The target is a homing endonuclease LAGLIDADG domain-containing protein from Agaricomycetes incertae sedis.

Target sequence: MGLPAIHNLCLQFLDDKGNKIVPADIYNLLTPIALANWIMGDGEARHSGLRLCTDSFHIKDVVRLMNVLLIRYDIHCTIFMKKTPTGLKPRIVIASAELKKLVPIVQPYIIPEMLYKIKLDSY

Starting minibinder: QSIIEYSYEPGLPIILDKKDGSIRASFYKGPPTPENNKRYVKNLRKILKEATDPDLIKFTKELIEAYQN

Structure prediction before any mutation:
Amino acid sequence: MGLPAIHNLCLQFLDDKGNKIVPADIYNLLTPIALANWIMGDGEARHSGLRLCTDSFHIKDVVRLMNVLLIRYDIHCTIFMKKTPTGLKPRIVIASAELKKLVPIVQPYIIPEMLYKIKLDSY
Amino acid sequence: QSIIEYSYEPGLPIILDKKDGSIRASFYKGPPTPENNKRYVKNLRKILKEATDPDLIKFTKELIEAYQN
């Protein structure tokens, strides 16, 4: 079992063999910087909020990620099981009202071109 | 099978809504304590008894597994 390296954010969810995992220490590893990178890499802006692509995760791991968002950041999420050609895939859904709580946490780490994912418009 | 809404207690609603082949799940907003997880699993088992759609059955079983551990 390998632990993901925190300073390689695309690898924070990978084991030594490159398989996506949710590490046992995800509560501590899902820092504001890690969360910002997750949003930038896997986030999809929706009119109603933000979806995080979690297609490769089992539901138990998706729930673990949702629990970290709730306990650490007080962000309530739901699950959307999206129909795809290969079956139903899980997405974490953060509604616009909850997304407002996320903004001050992650905004310092999101590049200007992707601020739309957290509903920021620098006008 | 479409919408199954089940709520026993204030703040613990479970809504599993299948539309156009996708499933939207809304969960209770309380903390993931052992007590709340047991209540959630109990409600999911009631949904499972009523479910006939294979995708909903599978998803509900996966949710039960997630909250039992």

Every structure and binding effect described here was predicted by computer, and none was measured.

## Variant 1

Against the target, the S22M/S26G/F27E/F59Y form was predicted to perform far worse than the starting design, its parent. It had no reliable bound structure. In the parent, S22 on the binder's third strand lay against target F80 and hydrogen-bonded to the backbone of target K83, while F59 on the binder's second helix nestled among target I59, I79 and M81. Methionine removed the hydroxyl at 22, and tyrosine added one to a ring in hydrophobic surroundings. S26 and F27 made little contact, but glycine could have loosened their strand. Any of these could have contributed.

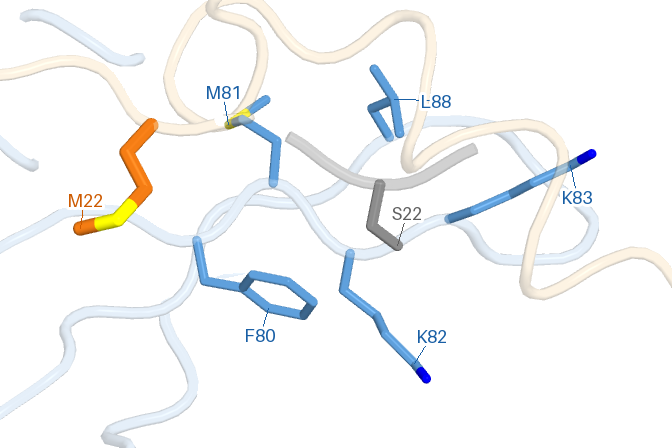
S22M, laid onto the parent's pose near target F80 and K83, with the old side chain in gray, the new one in orange and target residues in blue. In every panel, a dashed line is a polar contact in that particular model; a bond that most other predictions lack is treated as absent in the text.

## Variant 2

Predicted engagement of the target by the R24Q/A25L variant waned sharply, and no dependable complex emerged. Binder R24 had rested on target F80, close to the like charge of target R51, and glutamine should have eased that repulsion. Binder A25 had shared a backbone hydrogen bond with target I79. A leucine there may have crowded the paired strands, although the two substitutions were not tested separately.

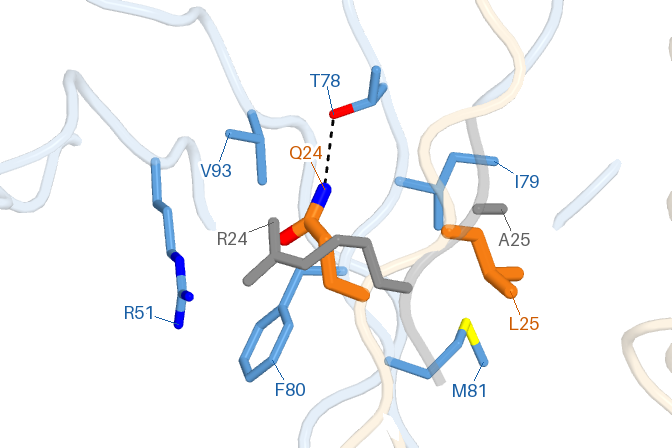
R24Q and A25L beside target R51, I79 and F80.

## Variant 3

What E5R, E9P, L12V and R24H together did to predicted binding was strengthen it. Binder positions 5, 9 and 12 had no lasting contact with the target before or after. At 24, a mostly neutral histidine replaced the arginine near target R51 and hydrogen-bonded to target T78. Trading repulsion for a hydrogen bond was a plausible source of the gain, though the other substitutions may have helped through the fold.

The improvement came despite the loss of the hydrogen bond from binder S22 to target K83 and the contact between binder A66 and target I59. This variant became the parent.

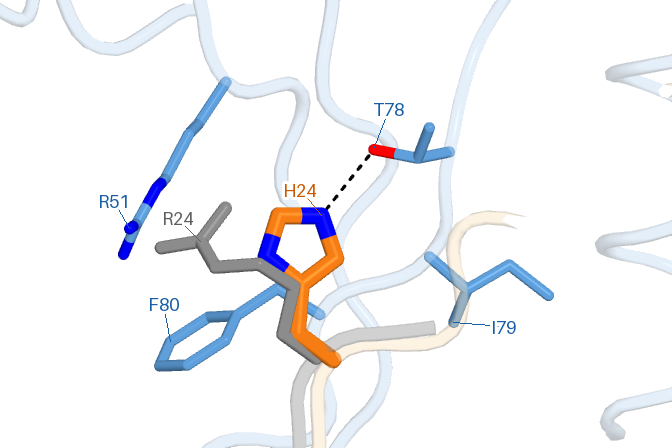
R24H among target R51, T78 and F80.

## Variant 4

Against the target, the G21S/S22T/P31K/A66V variant performed far worse than the parent in the predictions. Its placement was uncertain, so only the old contacts offered clues. Binder G21 had grazed target K83 and L88, S22 had lain against F80, loop residue P31 had brushed L70, and helical A66 had met K60 and V63. Every substitution added bulk, and replacing glycine and proline also altered backbone preferences. No single cause could be picked out.

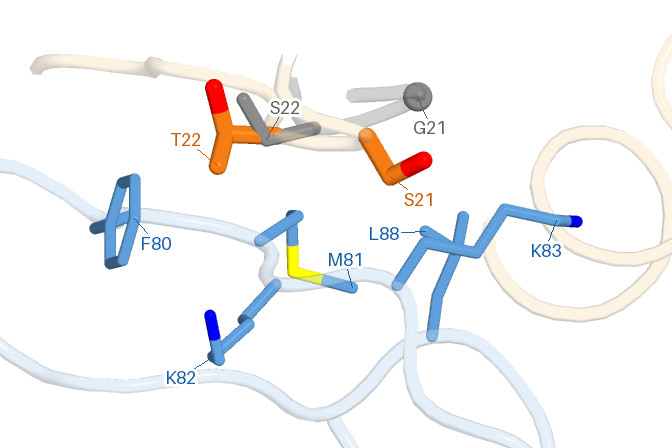
S22T and G21S near target F80, K83 and L88.

## Variant 5

The computed binding outlook for S22T alone was strongly negative, with no trustworthy bound arrangement. Threonine keeps serine's hydroxyl and adds only a methyl group, so the fit against target F80 may have left no room for a branched side chain. This substitution by itself was enough to account for the result of variant 4, which left the effects of its companions there unknown.

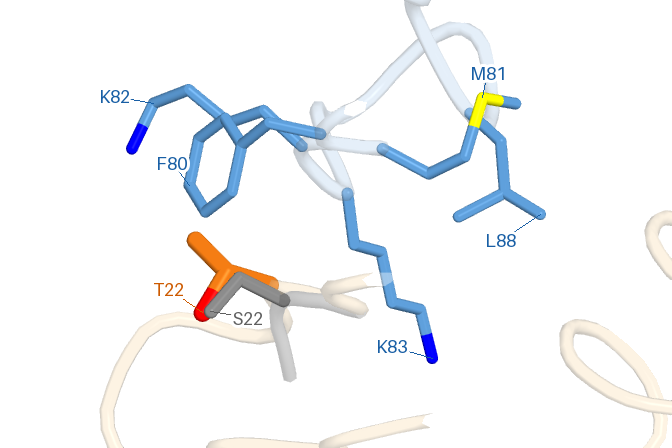
S22T next to target F80, M81 and K83.

## Variant 6

Against the target, the H24M/S26D/K29G/T60I form was predicted to do much worse than the parent, and the complex could not be modelled convincingly. Methionine could not reproduce the hydrogen bond from binder H24 to target T78, which made it a reasonable suspect. Binder S26 had only skimmed T78, loop residue K29 had lightly touched target L70 and H76, and T60 on the second helix had no stable contact.

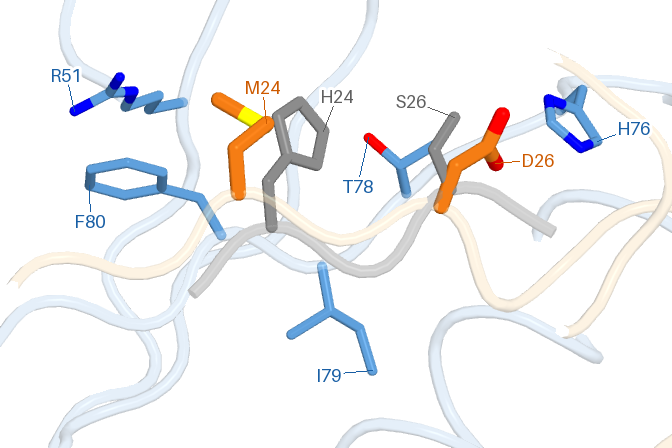
H24M and S26D near target H76, T78 and F80.

## Variant 7

Modelled engagement by the I23F/G30K/L63I/Y67D variant fell steeply, leaving no credible binding geometry. Binder I23 had hydrogen-bonded through its backbone to target M81 while its side chain lay against M81 and L88, a space that an aromatic ring might have overfilled. On the binder's second helix, L63 and Y67 had covered target I59 and V63, and a charged aspartate was a poor chemical match for valine. Binder G30 had only a glancing contact with target L70. These changes could not be disentangled.

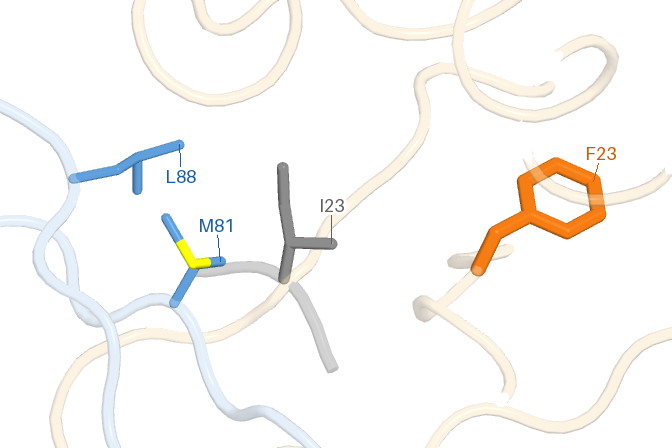
I23F, laid onto the parent's pose, beside target M81 and L88.

## Variant 8

What F59H did to predicted binding was weaken it severely, with no well-defined complex remaining. The binder's phenylalanine had bridged I59 on a target helix and I79 and M81 on a target strand. Histidine kept a flat ring, but a smaller one whose nitrogens prefer water or hydrogen-bond partners. This isolated substitution suggested that the patch needed a large, nonpolar group.

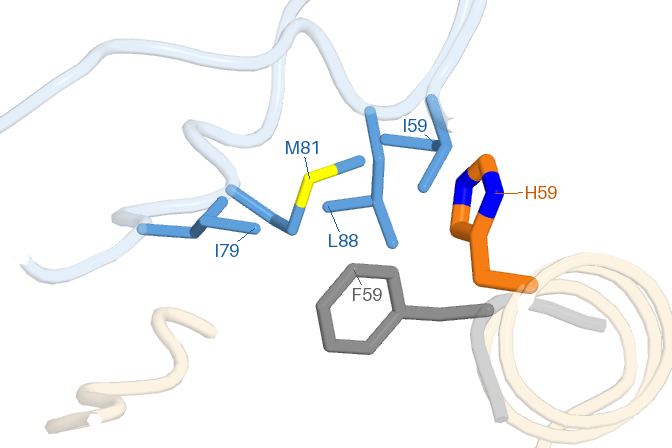
F59H, laid onto the parent's pose, among target I59, I79 and M81.

## Variant 9

Against the target, the P13L variant was predicted to perform better than the parent, and it was carried forward. Neither residue at this position on the binder's second strand made steady contact with the target, so the interface did not explain the gain. Proline lacks a backbone amide hydrogen and often disturbs sheets, so leucine may have steadied the binder's own fold.

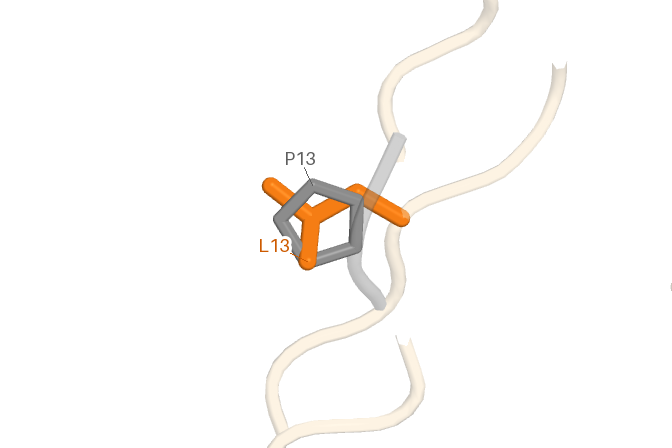
P13L, with no target residue close enough to be drawn.

## Variant 10

For S22D/A25L/K29F/P32L, the predicted binding outlook was very poor, and the binder found no reliable placement. Aspartate put a charge where binder S22 had met the ring of target F80. A25L again enlarged the residue paired with target I79, as in variant 2. In the binder's loop, K29 had leaned on target H76, and P32 on N67 and I71. Losing that proline's rigidity could have added to problems along the strand.

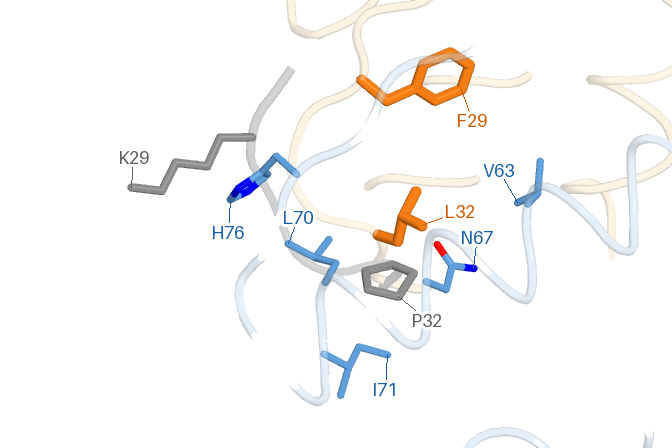
P32L and K29F, laid onto the parent's pose, near target N67, I71 and H76.

## Variant 11

Against the target, the S26D/K29G form was predicted to outperform the parent, and it took the parent's place. Where serine had hardly reached target T78, binder D26 lay against it and hydrogen-bonded to target H76, a good partner for a carboxylate. G29 gave up the lysine's contact with H76. The new bond probably helped, though glycine may also have freed the loop.

Both substitutions had appeared in variant 6. That earlier loss therefore more likely came from H24M or T60I, although the parent had since gained L13.

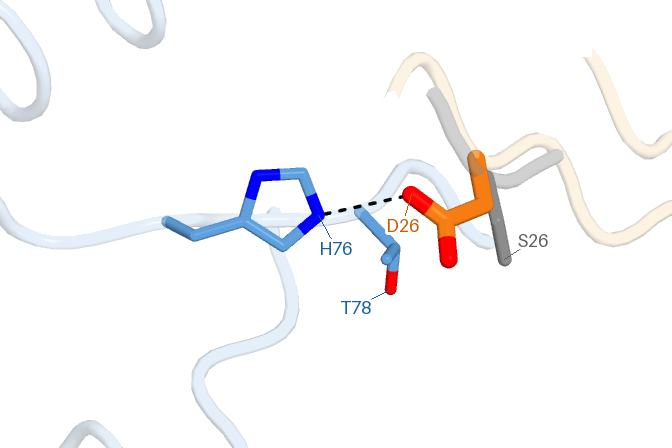
S26D beside target H76 and T78.

## Variant 12

Predicted engagement by the A66F variant persisted essentially unchanged, and the parent was kept. On the binder's second helix, phenylalanine retained alanine's contacts with target K60 and V63 and reached R64. Elsewhere, binder F27 gained contact with target I79, while binder H24 and Y67 lost their close packing against T78 and V63, respectively. The gains and losses appeared to cancel.

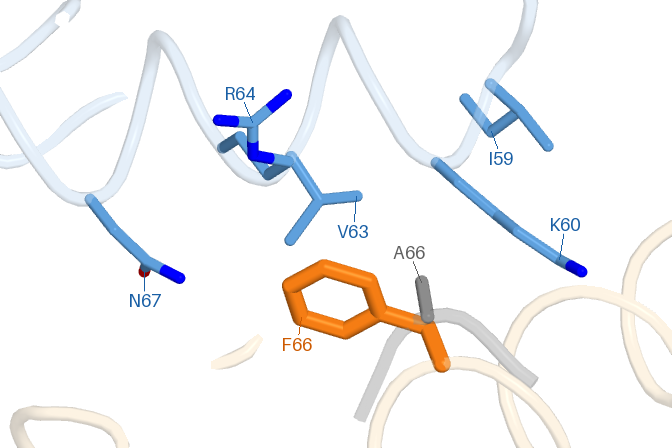
A66F near target K60, V63 and R64.

## Variant 13

What I23L, Y28E, F59K and Y67E jointly did to computed binding was weaken it greatly. No convincing complex was obtained. Lysine placed a charge where binder F59 had met target I59, I79 and M81, and glutamate did the same where binder Y67 had covered target V63. Leucine reshaped the side chain facing target M81 and L88, while Y28 had only grazed target H76. Given the result with F59H, F59K was the leading suspect.

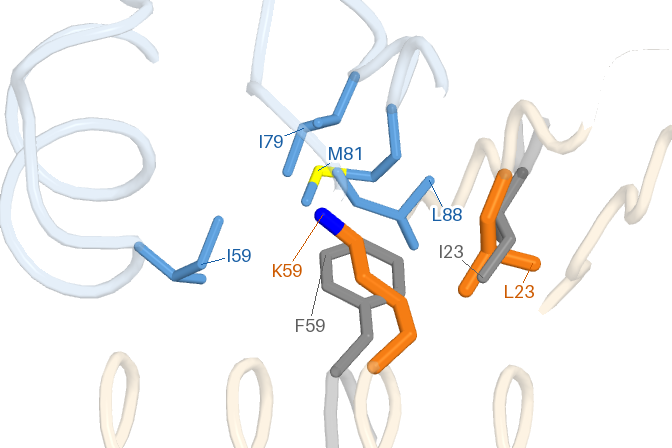
I23L and F59K, laid onto the parent's pose, near target I59, I79, M81 and L88.

## Variant 14

Against the target, the D55L variant was predicted to perform on a par with the parent, and it was not adopted. By this stage D55, on the binder's second helix, formed a salt bridge with target K83 and also touched L88. Leucine lay against both residues. Nonpolar contact, perhaps with the lysine's hydrocarbon stem, seemed to compensate for the lost charge pair.

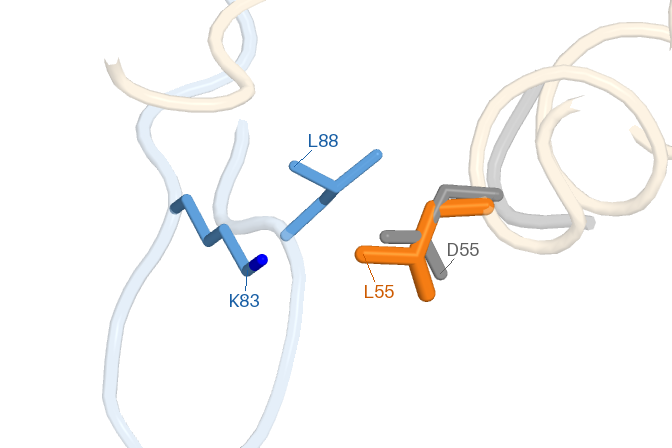
D55L beside target K83 and L88.

## Variant 15

The modelled binding outlook for D26S/Y28L/P32A/D55S was strongly unfavorable. The binder moved to a different pose, in which S26 hydrogen-bonded to the backbones of target A34 and W38. Binder L28 made a backbone hydrogen bond to target K20 and touched G41 and D42, while A32 and S55 had no lasting contacts.

The parent's links from D26 to target H76 and T78, from P32 to N67 and I71, and from D55 to K83 and L88 were gone. Removing several anchors at once may have dislodged the binder, and the new contacts did not make up for them.

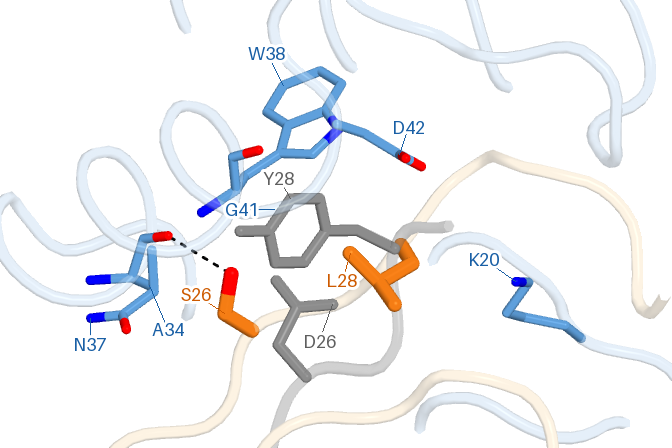
D26S and Y28L, with the old binder laid onto the new pose, near target K20, A34, W38, G41 and D42.

## Variant 16

Against the target, the A25W/F27L/Y28L/F59I form was predicted to fare far worse than the parent, with no dependable bound structure. Binder F27 and Y28 had only brushed target H76. Tryptophan greatly enlarged the residue paired with target I79, and isoleucine kept position 59 nonpolar but shortened its reach toward target I59, I79 and M81. Crowding at 25 or poorer filling at 59 could each have contributed.

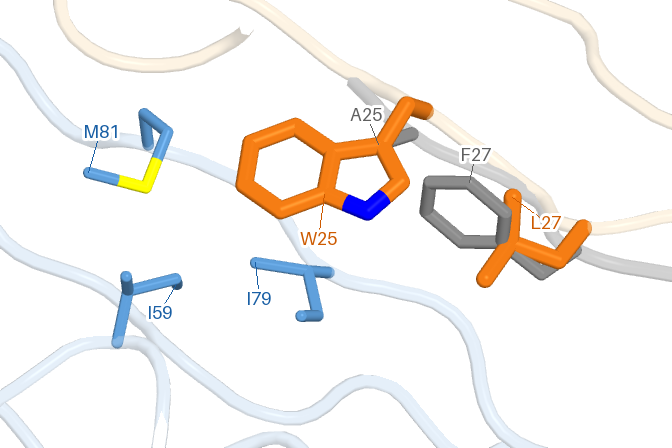
A25W and F27L near target I59, I79 and M81.

## The resulting design

The best design was variant 11, which carried E5R, E9P, L12V, P13L, R24H, S26D and K29G. It had a confidently modelled interface and was predicted to bind far better than the starting design.

Final sequence: QSIIRYSYPPGVLIILDKKDGSIHADFYGGPPTPENNKRYVKNLRKILKEATDPDLIKFTKELIEAYQN

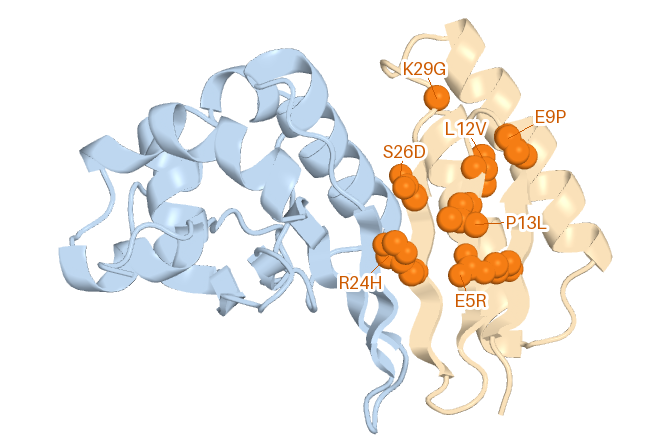
The whole final complex, with the target in pale blue, the binder in pale orange and side chains that differ from the start as orange spheres.

The predictions favored a binder strand paired with the target's, through backbone hydrogen bonds from I23 to target M81 and from A25 to target I79. Along that strand, they favored a small serine at 22 against target F80, and polar side chains at 24 and 26, where histidine and aspartate hydrogen-bonded to target T78 and H76. Every variant that replaced I23 or enlarged A25 fared badly, though always alongside other substitutions.

On the binder's second helix, the predictions favored phenylalanine at 59 against target I59, I79 and M81, supported by E62, L63, A66 and Y67 along the target helix. Loop residue P32 covered target N67 and I71. Position 55 accepted aspartate or leucine, and 66 accepted alanine or phenylalanine. Away from the interface, leucine was preferred to proline at 13.

The clearest things to avoid, by these predictions, were branching at 22 and a polar side chain at 59. Less certainly, they argued against bulk at 25, a negative charge at 67 and a positive charge at 24 beside target R51.